# Variants of a minibinder for the Tol-Pal thioesterase

The target was the Tol-Pal system-associated acyl-CoA thioesterase from Gammaproteobacteria.

Target sequence: MFVWPVRVYYEDTDSGGVVYYANYLKFMERARTEWLRARGLEQDALLQEQRVMFAVRSLTVDYRRPARFNDLLVVNSRIVEAGGASFLFGQTIQRDASAEILCSARVRVACIDAETFRVRRVPRQLRETRGDCR

Starting binder sequence: SEVLRILDQLDGLARIGWLVDAFIDFDTGYVEIHLTRGRRRAVIVANSPAEANRALDVFLPRAQRRYDRELAQ

Modelled complex:
Amino acid sequence: MFVWPVRVYYEDTDSGGVVYYANYLKFMERARTEWLRARGLEQDALLQEQRVMFAVRSLTVDYRRPARFNDLLVVNSRIVEAGGASFLFGQTIQRDASAEILCSARVRVACIDAETFRVRRVPRQLRETRGDCR
Amino acid sequence: SEVLRILDQLDGLARIGWLVDAFIDFDTGYVEIHLTRGRRRAVIVANSPAEANRALDVFLPRAQRRYDRELAQ
Repeated sequence: MFVWPVRVYYEDTDSGGVVYYANYLKFMERARTEWLRARGLEQDALLQEQRVMFAVRSLTVDYRRPARFNDLLVVNSRIVEAGGASFLFGQTIQRDASAEILCSARVRVACIDAETFRVRRVPRQLRETRGDCR
Repeated sequence: SEVLRILDQLDGLARIGWLVDAFIDFDTGYVEIHLTRGRRRAVIVANSPAEANRALDVFLPRAQRRYDRELAQ
């Protein structure tokens, strides 16, 4: 389980201090970026050196409770399913103080060739983090 | 974008008490939305984000009016 903290600022919210649903997806995307970084993978370097990028293929999202200005949130991320060319992330957003789950998602991310836009195998570094995967 | 507009409309439903489960397939444009509030349920199935928004254009105002009537009681 990978954990990433997010503080809610007014820029994330409507005039009433309630976070827009689109911004939950942005918080989740930041957490996935940091998940890669923690594993030594910089997405700009992957693009420049290996011609690899990641693209969201599908999203399941459950919205339950609003986040509000000045909430301290935690985005929890884990790999639910790992394929040769894609990962299925399971992510939740919780209010840190109460552990209340505000939002949950499943996000399928494919590894693609940045020139042809065809599916590619995931980088070796990610295959090694799967344990038995070579 | 049409997906961002879907999310805005789902925000509106959440603010009047609907639980929202959504699936979006970005390759095909398929959208499936499950909405629950107490004993009320609705499912929106669409073959594009634009179609999903058209269904929500009808659903959200009706749900809002019902919510407003209930508050007035």

All structures and outcomes here were predicted by computation, and none was tested experimentally.

1. The first mutant, D11H/R15H, changed the binder's first helix. D11 had rested against target Y20 and Y21 and hydrogen-bonded to the Y21 backbone, while R15 had formed a salt bridge with target D14. Applied to this binder, the pair was predicted to be highly beneficial for binding, and both replacements were kept. Each histidine hydrogen-bonded to target D14 and touched V18, and H11 still lay against both tyrosines. A small ring able to hydrogen-bond probably suited this partly polar patch.

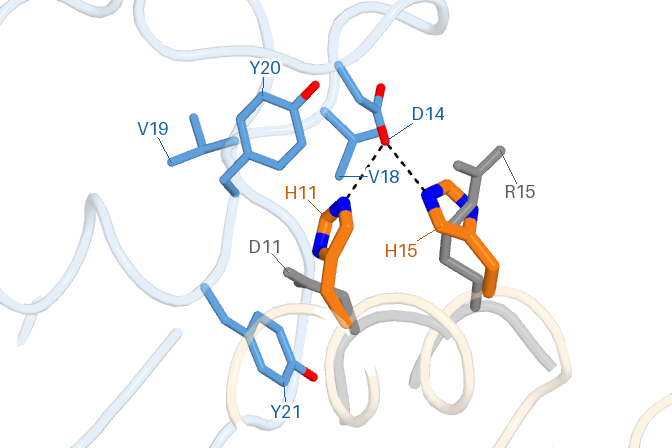
D11H/R15H near target D14, V18, Y20 and Y21, with old side chains in gray, new ones in orange and target residues in blue. Only one of the repeated predictions is pictured each time, with dashes for its possible hydrogen bonds; the text goes by what most predictions agree on, which may be fewer bonds.

2. H15R put arginine back in place of a histidine that touched target D14 and V18. With it in place, the modelled binder plausibly bound about as well as the best design so far, so H15 stayed. R15 formed a salt bridge with target D14 and also reached V18, suggesting that the earlier gain came mainly from H11.

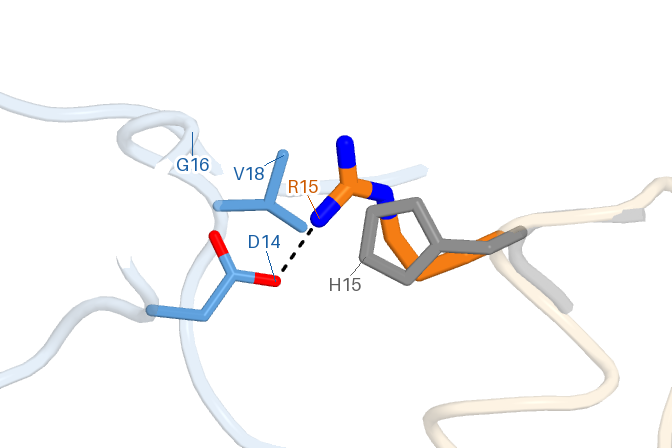
H15R near target D14, G16 and V18.

3. L7Y/A22I altered the first helix, where L7 touched target A22, and the first strand, where the binder's own A22 paired with the backbone of target V61. The mutant was expected to bind less avidly and was dropped. Y7 spread over target Y21, A22, L25 and Y63, and I22 leaned on V61, but binder L10 and H11 lost their packing against target Y21. The bulky tyrosine may have displaced the helix, though neither replacement was tried alone.

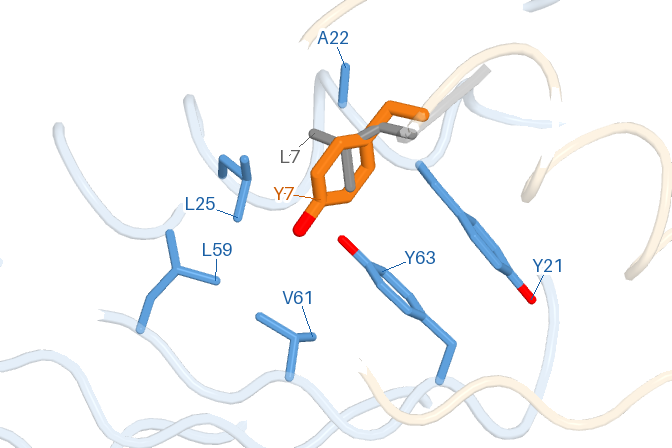
L7Y among target Y21, A22, L25 and Y63.

4. H11Y enlarged the ring that hydrogen-bonded to target D14 and nestled against V18, Y20 and Y21. For predicted binding, this was very harmful, and H11 stayed. Tyrosine kept those contacts and added target V19 and a hydrogen bond to the V18 backbone, while binder V20 came away from target Y21. Despite its extra contacts, the longer side chain may have spoiled the fit nearby.

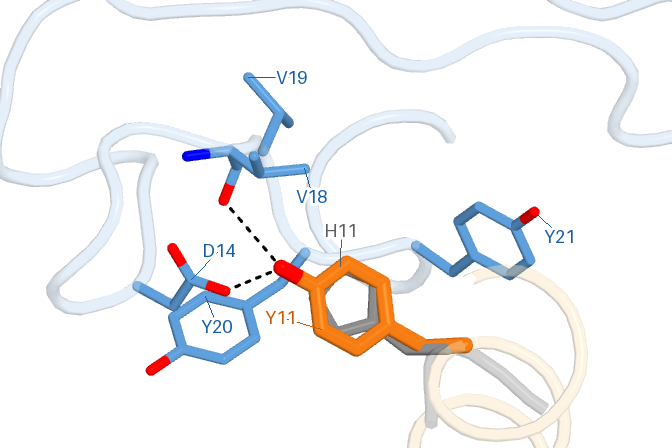
H11Y beside target D14 and V18 through Y21.

5. I24L/D27L replaced a strand residue paired with the backbone of target L59 and a loop residue salt-bridged to target R57. The change did little to the binder's computed affinity and was not kept. L24 added side-chain contact with target L59, and L27 still lay against R57. Binder D25 took up a salt bridge to that arginine, perhaps making up for the one lost.

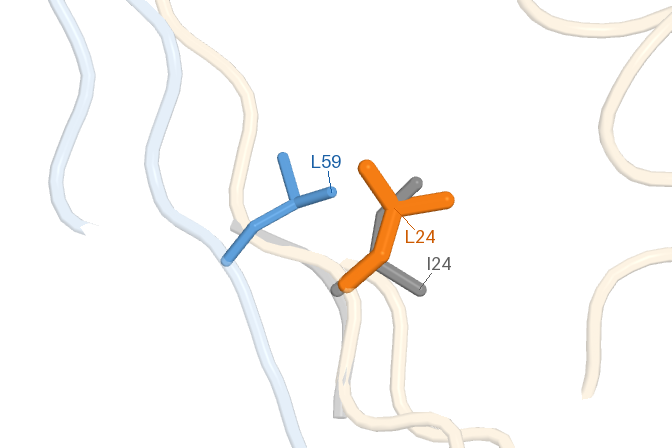
I24L beside target L59.

6. L7W/V20F introduced aromatic rings where L7 touched target A22 and where V20, on the strand, touched target Y21 and Y63. Given this pair, the binder was predicted to bind worse, and neither was retained. W7 reached target L25, L59 and V61 as well, and F20 kept valine's contacts, but binder H11 no longer packed against target Y21. Added bulk may again have unsettled the helix.

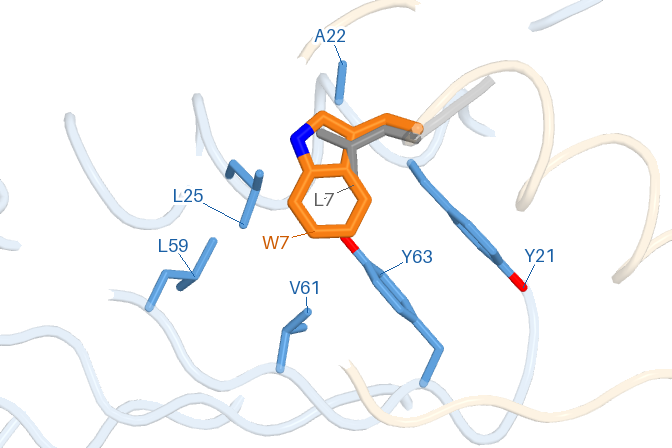
L7W among target A22, L25, L59 and V61.

7. L7M/L10K exchanged the helix leucines that rested on target A22 and Y21, respectively. The pair was predicted to be severely detrimental to binding and was discarded. The mutant could not be placed reliably on the target, so there were no new contacts to interpret. A lysine charge in a hydrophobic contact was one possible cause, but the methionine could also have contributed.

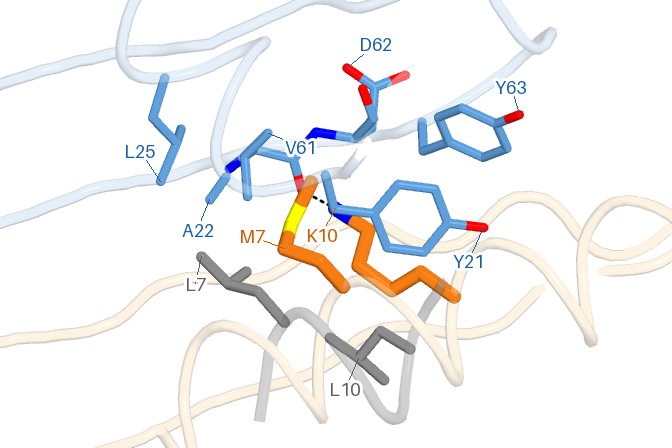
L7M/L10K with target Y21, A22, L25 and Y63.

8. A22V enlarged the binder alanine that paired with the backbone of target V61. With valine in place, the modelled binder plausibly bound better, and this became the best design so far. The contacts did not explain the gain: the pairing persisted, and binder F23 lost touch with target T60. A larger hydrophobic residue may have steadied the strand.

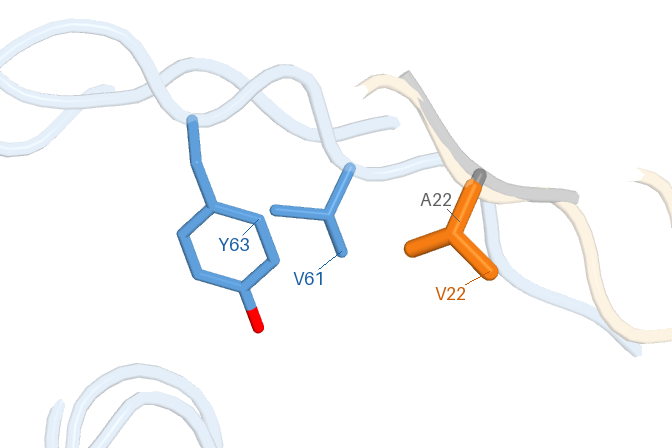
Binder A22V near target V61 and Y63.

9. A55Q/L71R changed two residues in the binder's second helix, neither in lasting contact with the target. The mutant was expected to bind much as before and was set aside. The new side chains also stayed out of the interface, which probably explained the lack of effect.

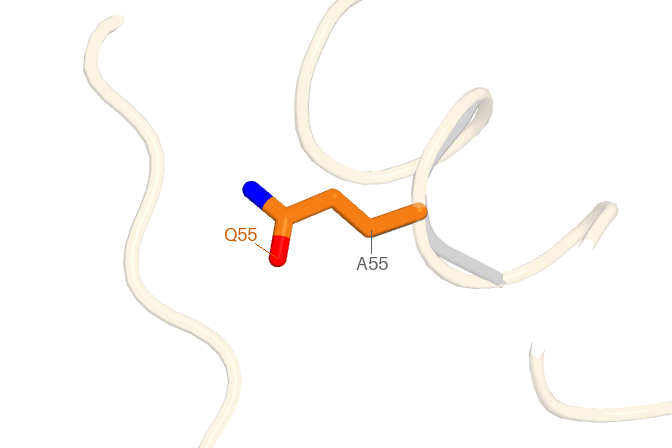
A55Q, with no target residue close enough to be drawn.

10. I24E/F26S made two hydrophobic residues polar. I24 had paired with the backbone of target L59, while F26, in the following loop, covered target V56, R57 and S58. For computed binding, the pair was very harmful, and it was dropped. Both positions kept their backbone hydrogen bonds, but S26 touched only target R57. Losing the ring's packing, placing a charge beside target L59, or both could have been responsible.

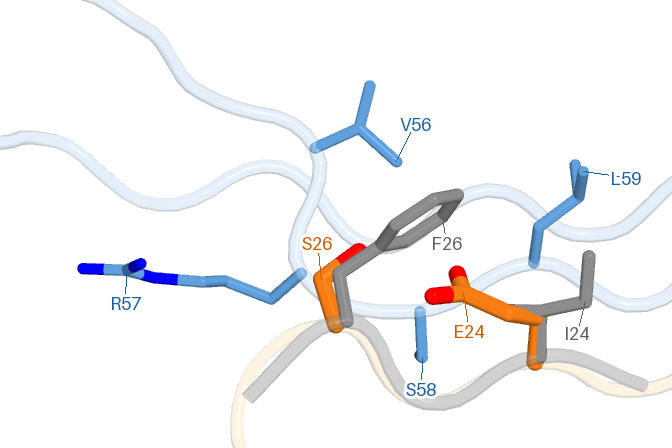
I24E/F26S along target V56, R57, S58 and L59.

11. H11W/A14W put tryptophans in the first helix, where H11 met target D14, V18, Y20 and Y21, and A14 touched Y21. The change sharply decreased predicted affinity and was not kept. W11 hydrogen-bonded to the backbone of target V19 instead of to D14, and W14 contacted target V18, Y21 and P66. Two such large rings probably crowded this surface.

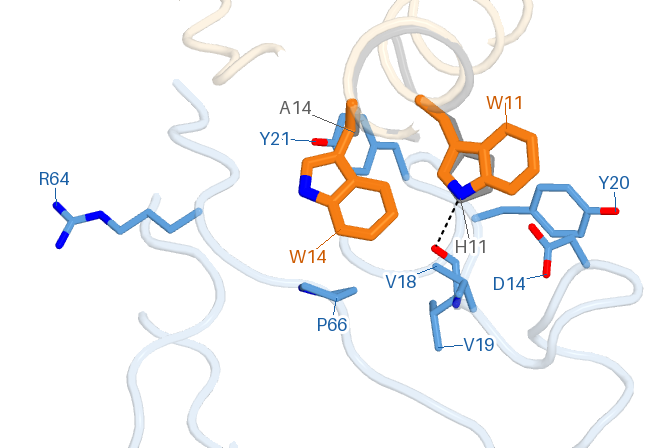
H11W/A14W near target D14, V18 through Y21, and P66.

12. A14G/D21S shortened two side chains. Binder A14 had touched target Y21, while D21, on the strand, formed a salt bridge with target R64 but sat close to the negatively charged D62. Given both replacements, the binder was predicted to bind better, and both were carried forward. G14 only grazed target Y21, and S21 gave up the salt bridge but hydrogen-bonded to D62. Relief of charge repulsion was a plausible reason, although glycine's share was not separated out.

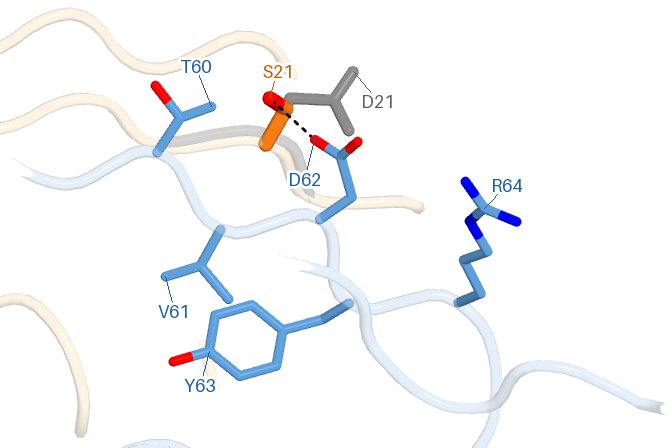
D21S near target D62, Y63 and R64.

13. H11V removed the ring that hydrogen-bonded to target D14 and lay against V18, Y20 and Y21. Applied to the best design so far, it was predicted to be detrimental to binding, so H11 remained. Valine touched only target Y21, and binder L7 lost contact with target L25. A short, nonpolar side chain apparently could not span the patch.

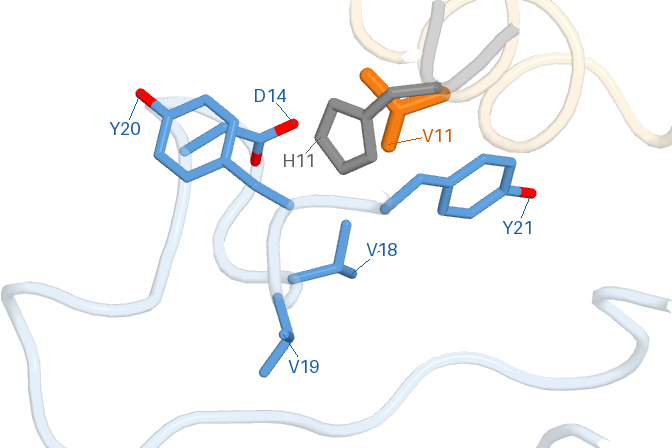
H11V beside target D14, V18, Y20 and Y21.

14. L10F/H11V combined the same loss of histidine with a replacement of the leucine resting on target Y21. With both in place, the modelled binder plausibly bound worse than the best design so far, and neither was kept. F10 added target Y63 and V11 touched Y20 and Y21, but binder V20 lost its packing against target Y21 and Y63. Phenylalanine seemed to compete for that surface without making up for the histidine.

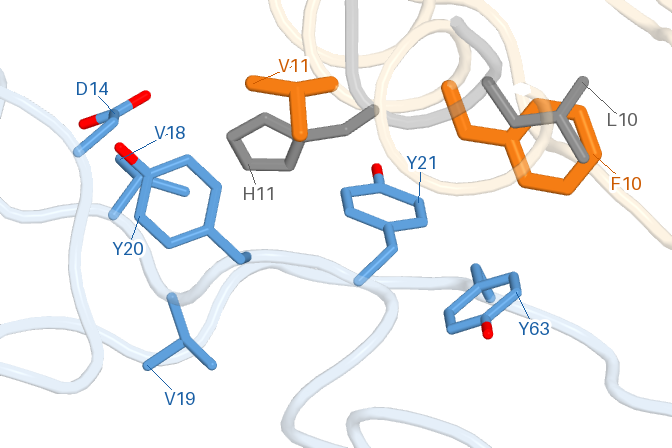
L10F/H11V near target D14, Y20, Y21 and Y63.

15. F23R/Q64R replaced a strand residue touching target S58 and a second-helix residue with no stable target contact. The mutant was expected to bind about as avidly as before and was not adopted. R23 leaned on target T60 instead, and the binder's new R64 found no lasting partner. Position 23 apparently did not need an aromatic ring.

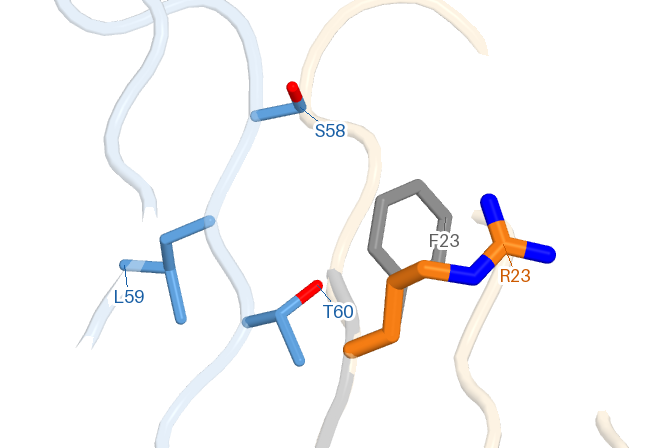
F23R beside target S58, L59 and T60.

16. H15Y/S21I altered H15, which hydrogen-bonded to target D14 and touched V18, and S21, which hydrogen-bonded to target D62. For predicted binding, the pair was largely inconsequential, and it was left behind. Both hydrogen bonds disappeared, while Y15 rested on target V18 and I21 on D62. This suggested that avoiding a negative charge at binder position 21 mattered more than serine's hydrogen bond.

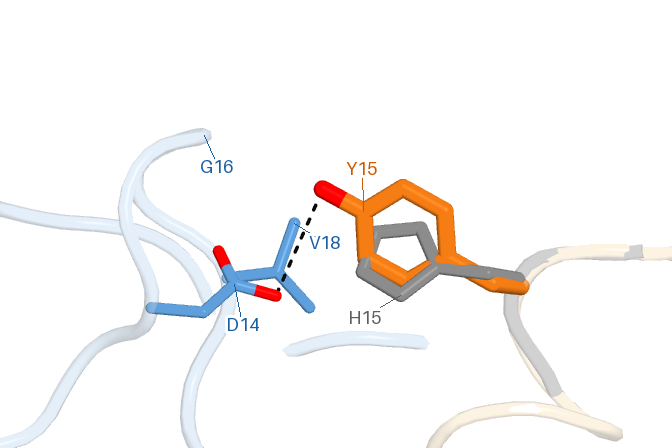
H15Y near target D14, G16 and V18.

17. V22L lengthened the strand residue paired with the backbone of target V61. The change left computed affinity about the same, so V22 stayed. Leucine kept the pairing and added side-chain contact with V61, while binder F23 gained target T60 and binder F26 lost target L59. Either medium-sized hydrophobic residue seemed to serve here.

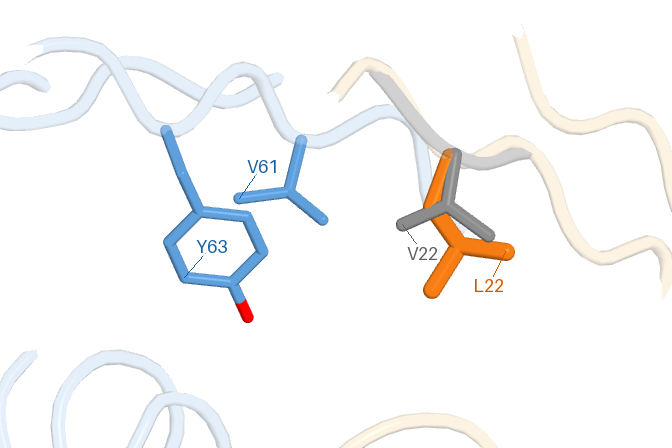
V22L near target V61 and Y63.

18. D8G/H15L changed the first helix, where D8 brushed target Y20 and H15 contacted target D14 and V18. Given this pair, the binder was predicted to bind much the same, and neither was kept. G8 made no lasting contact, L15 held only target V18, and binder L7 slipped off target L25. The hydrogen bond from position 15 again appeared dispensable.

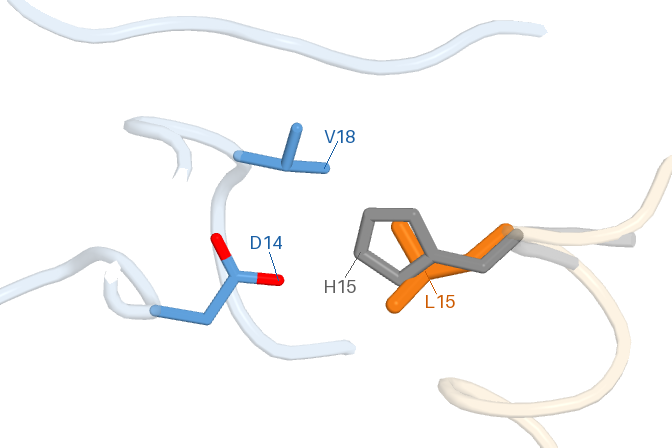
H15L beside target D14 and V18.

19. D8N/H11R replaced the aspartate grazing target Y20 and the histidine set among target D14, V18, Y20 and Y21. The pair was predicted to be detrimental to binding and was dropped. N8 still only brushed Y20, while R11 formed a salt bridge with target D14 and hydrogen bonds to the V18 and V19 backbones. However, binder H15 lost its bond to D14, and binder L7 and L19 came away from target L25 and R64, respectively. Accommodating the long arginine may have shifted the binder.

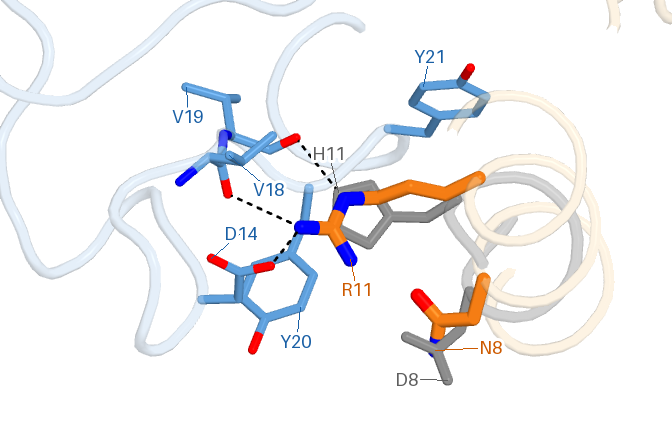
D8N/H11R near target D14 and V18 through Y21.

The best design overall was mutant 12, carrying D11H/A14G/R15H/D21S/A22V. It was predicted to bind far better than the start, with a confidently modelled interface.

Final binder sequence: SEVLRILDQLHGLGHIGWLVSVFIDFDTGYVEIHLTRGRRRAVIVANSPAEANRALDVFLPRAQRRYDRELAQ

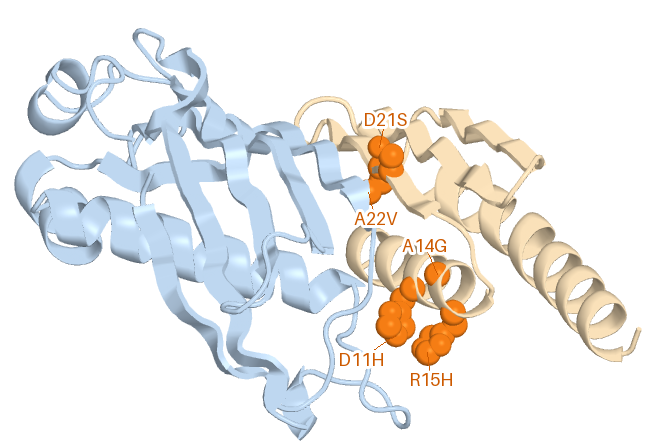
The final complex, with the target in pale blue, the binder in pale orange and side chains that differ from the start as orange spheres.

Against this target, the predictions favor a binder whose strand and adjoining loop pair with the backbone of target R57, L59, V61 and Y63, while a helix covers the surface around Y21. The clearest preference is histidine at binder position 11, which hydrogen-bonds to target D14 and fits against V18, Y20 and Y21. The favored designs also have valine or leucine at binder position 22 and, judging from paired replacements, leucines at 7 and 10, valine at 20, glycine at 14, an uncharged residue at 21, a hydrophobic one at 24 and phenylalanine at 26.

Binder positions 8, 15, 23 and 27 and the tested sites on the second helix appear tolerant. The predictions argue against both smaller and bulkier residues at 11, and against combinations that put large rings at 7, 10, 14 or 20, bring charge to 10 or 24, or remove the ring at 26.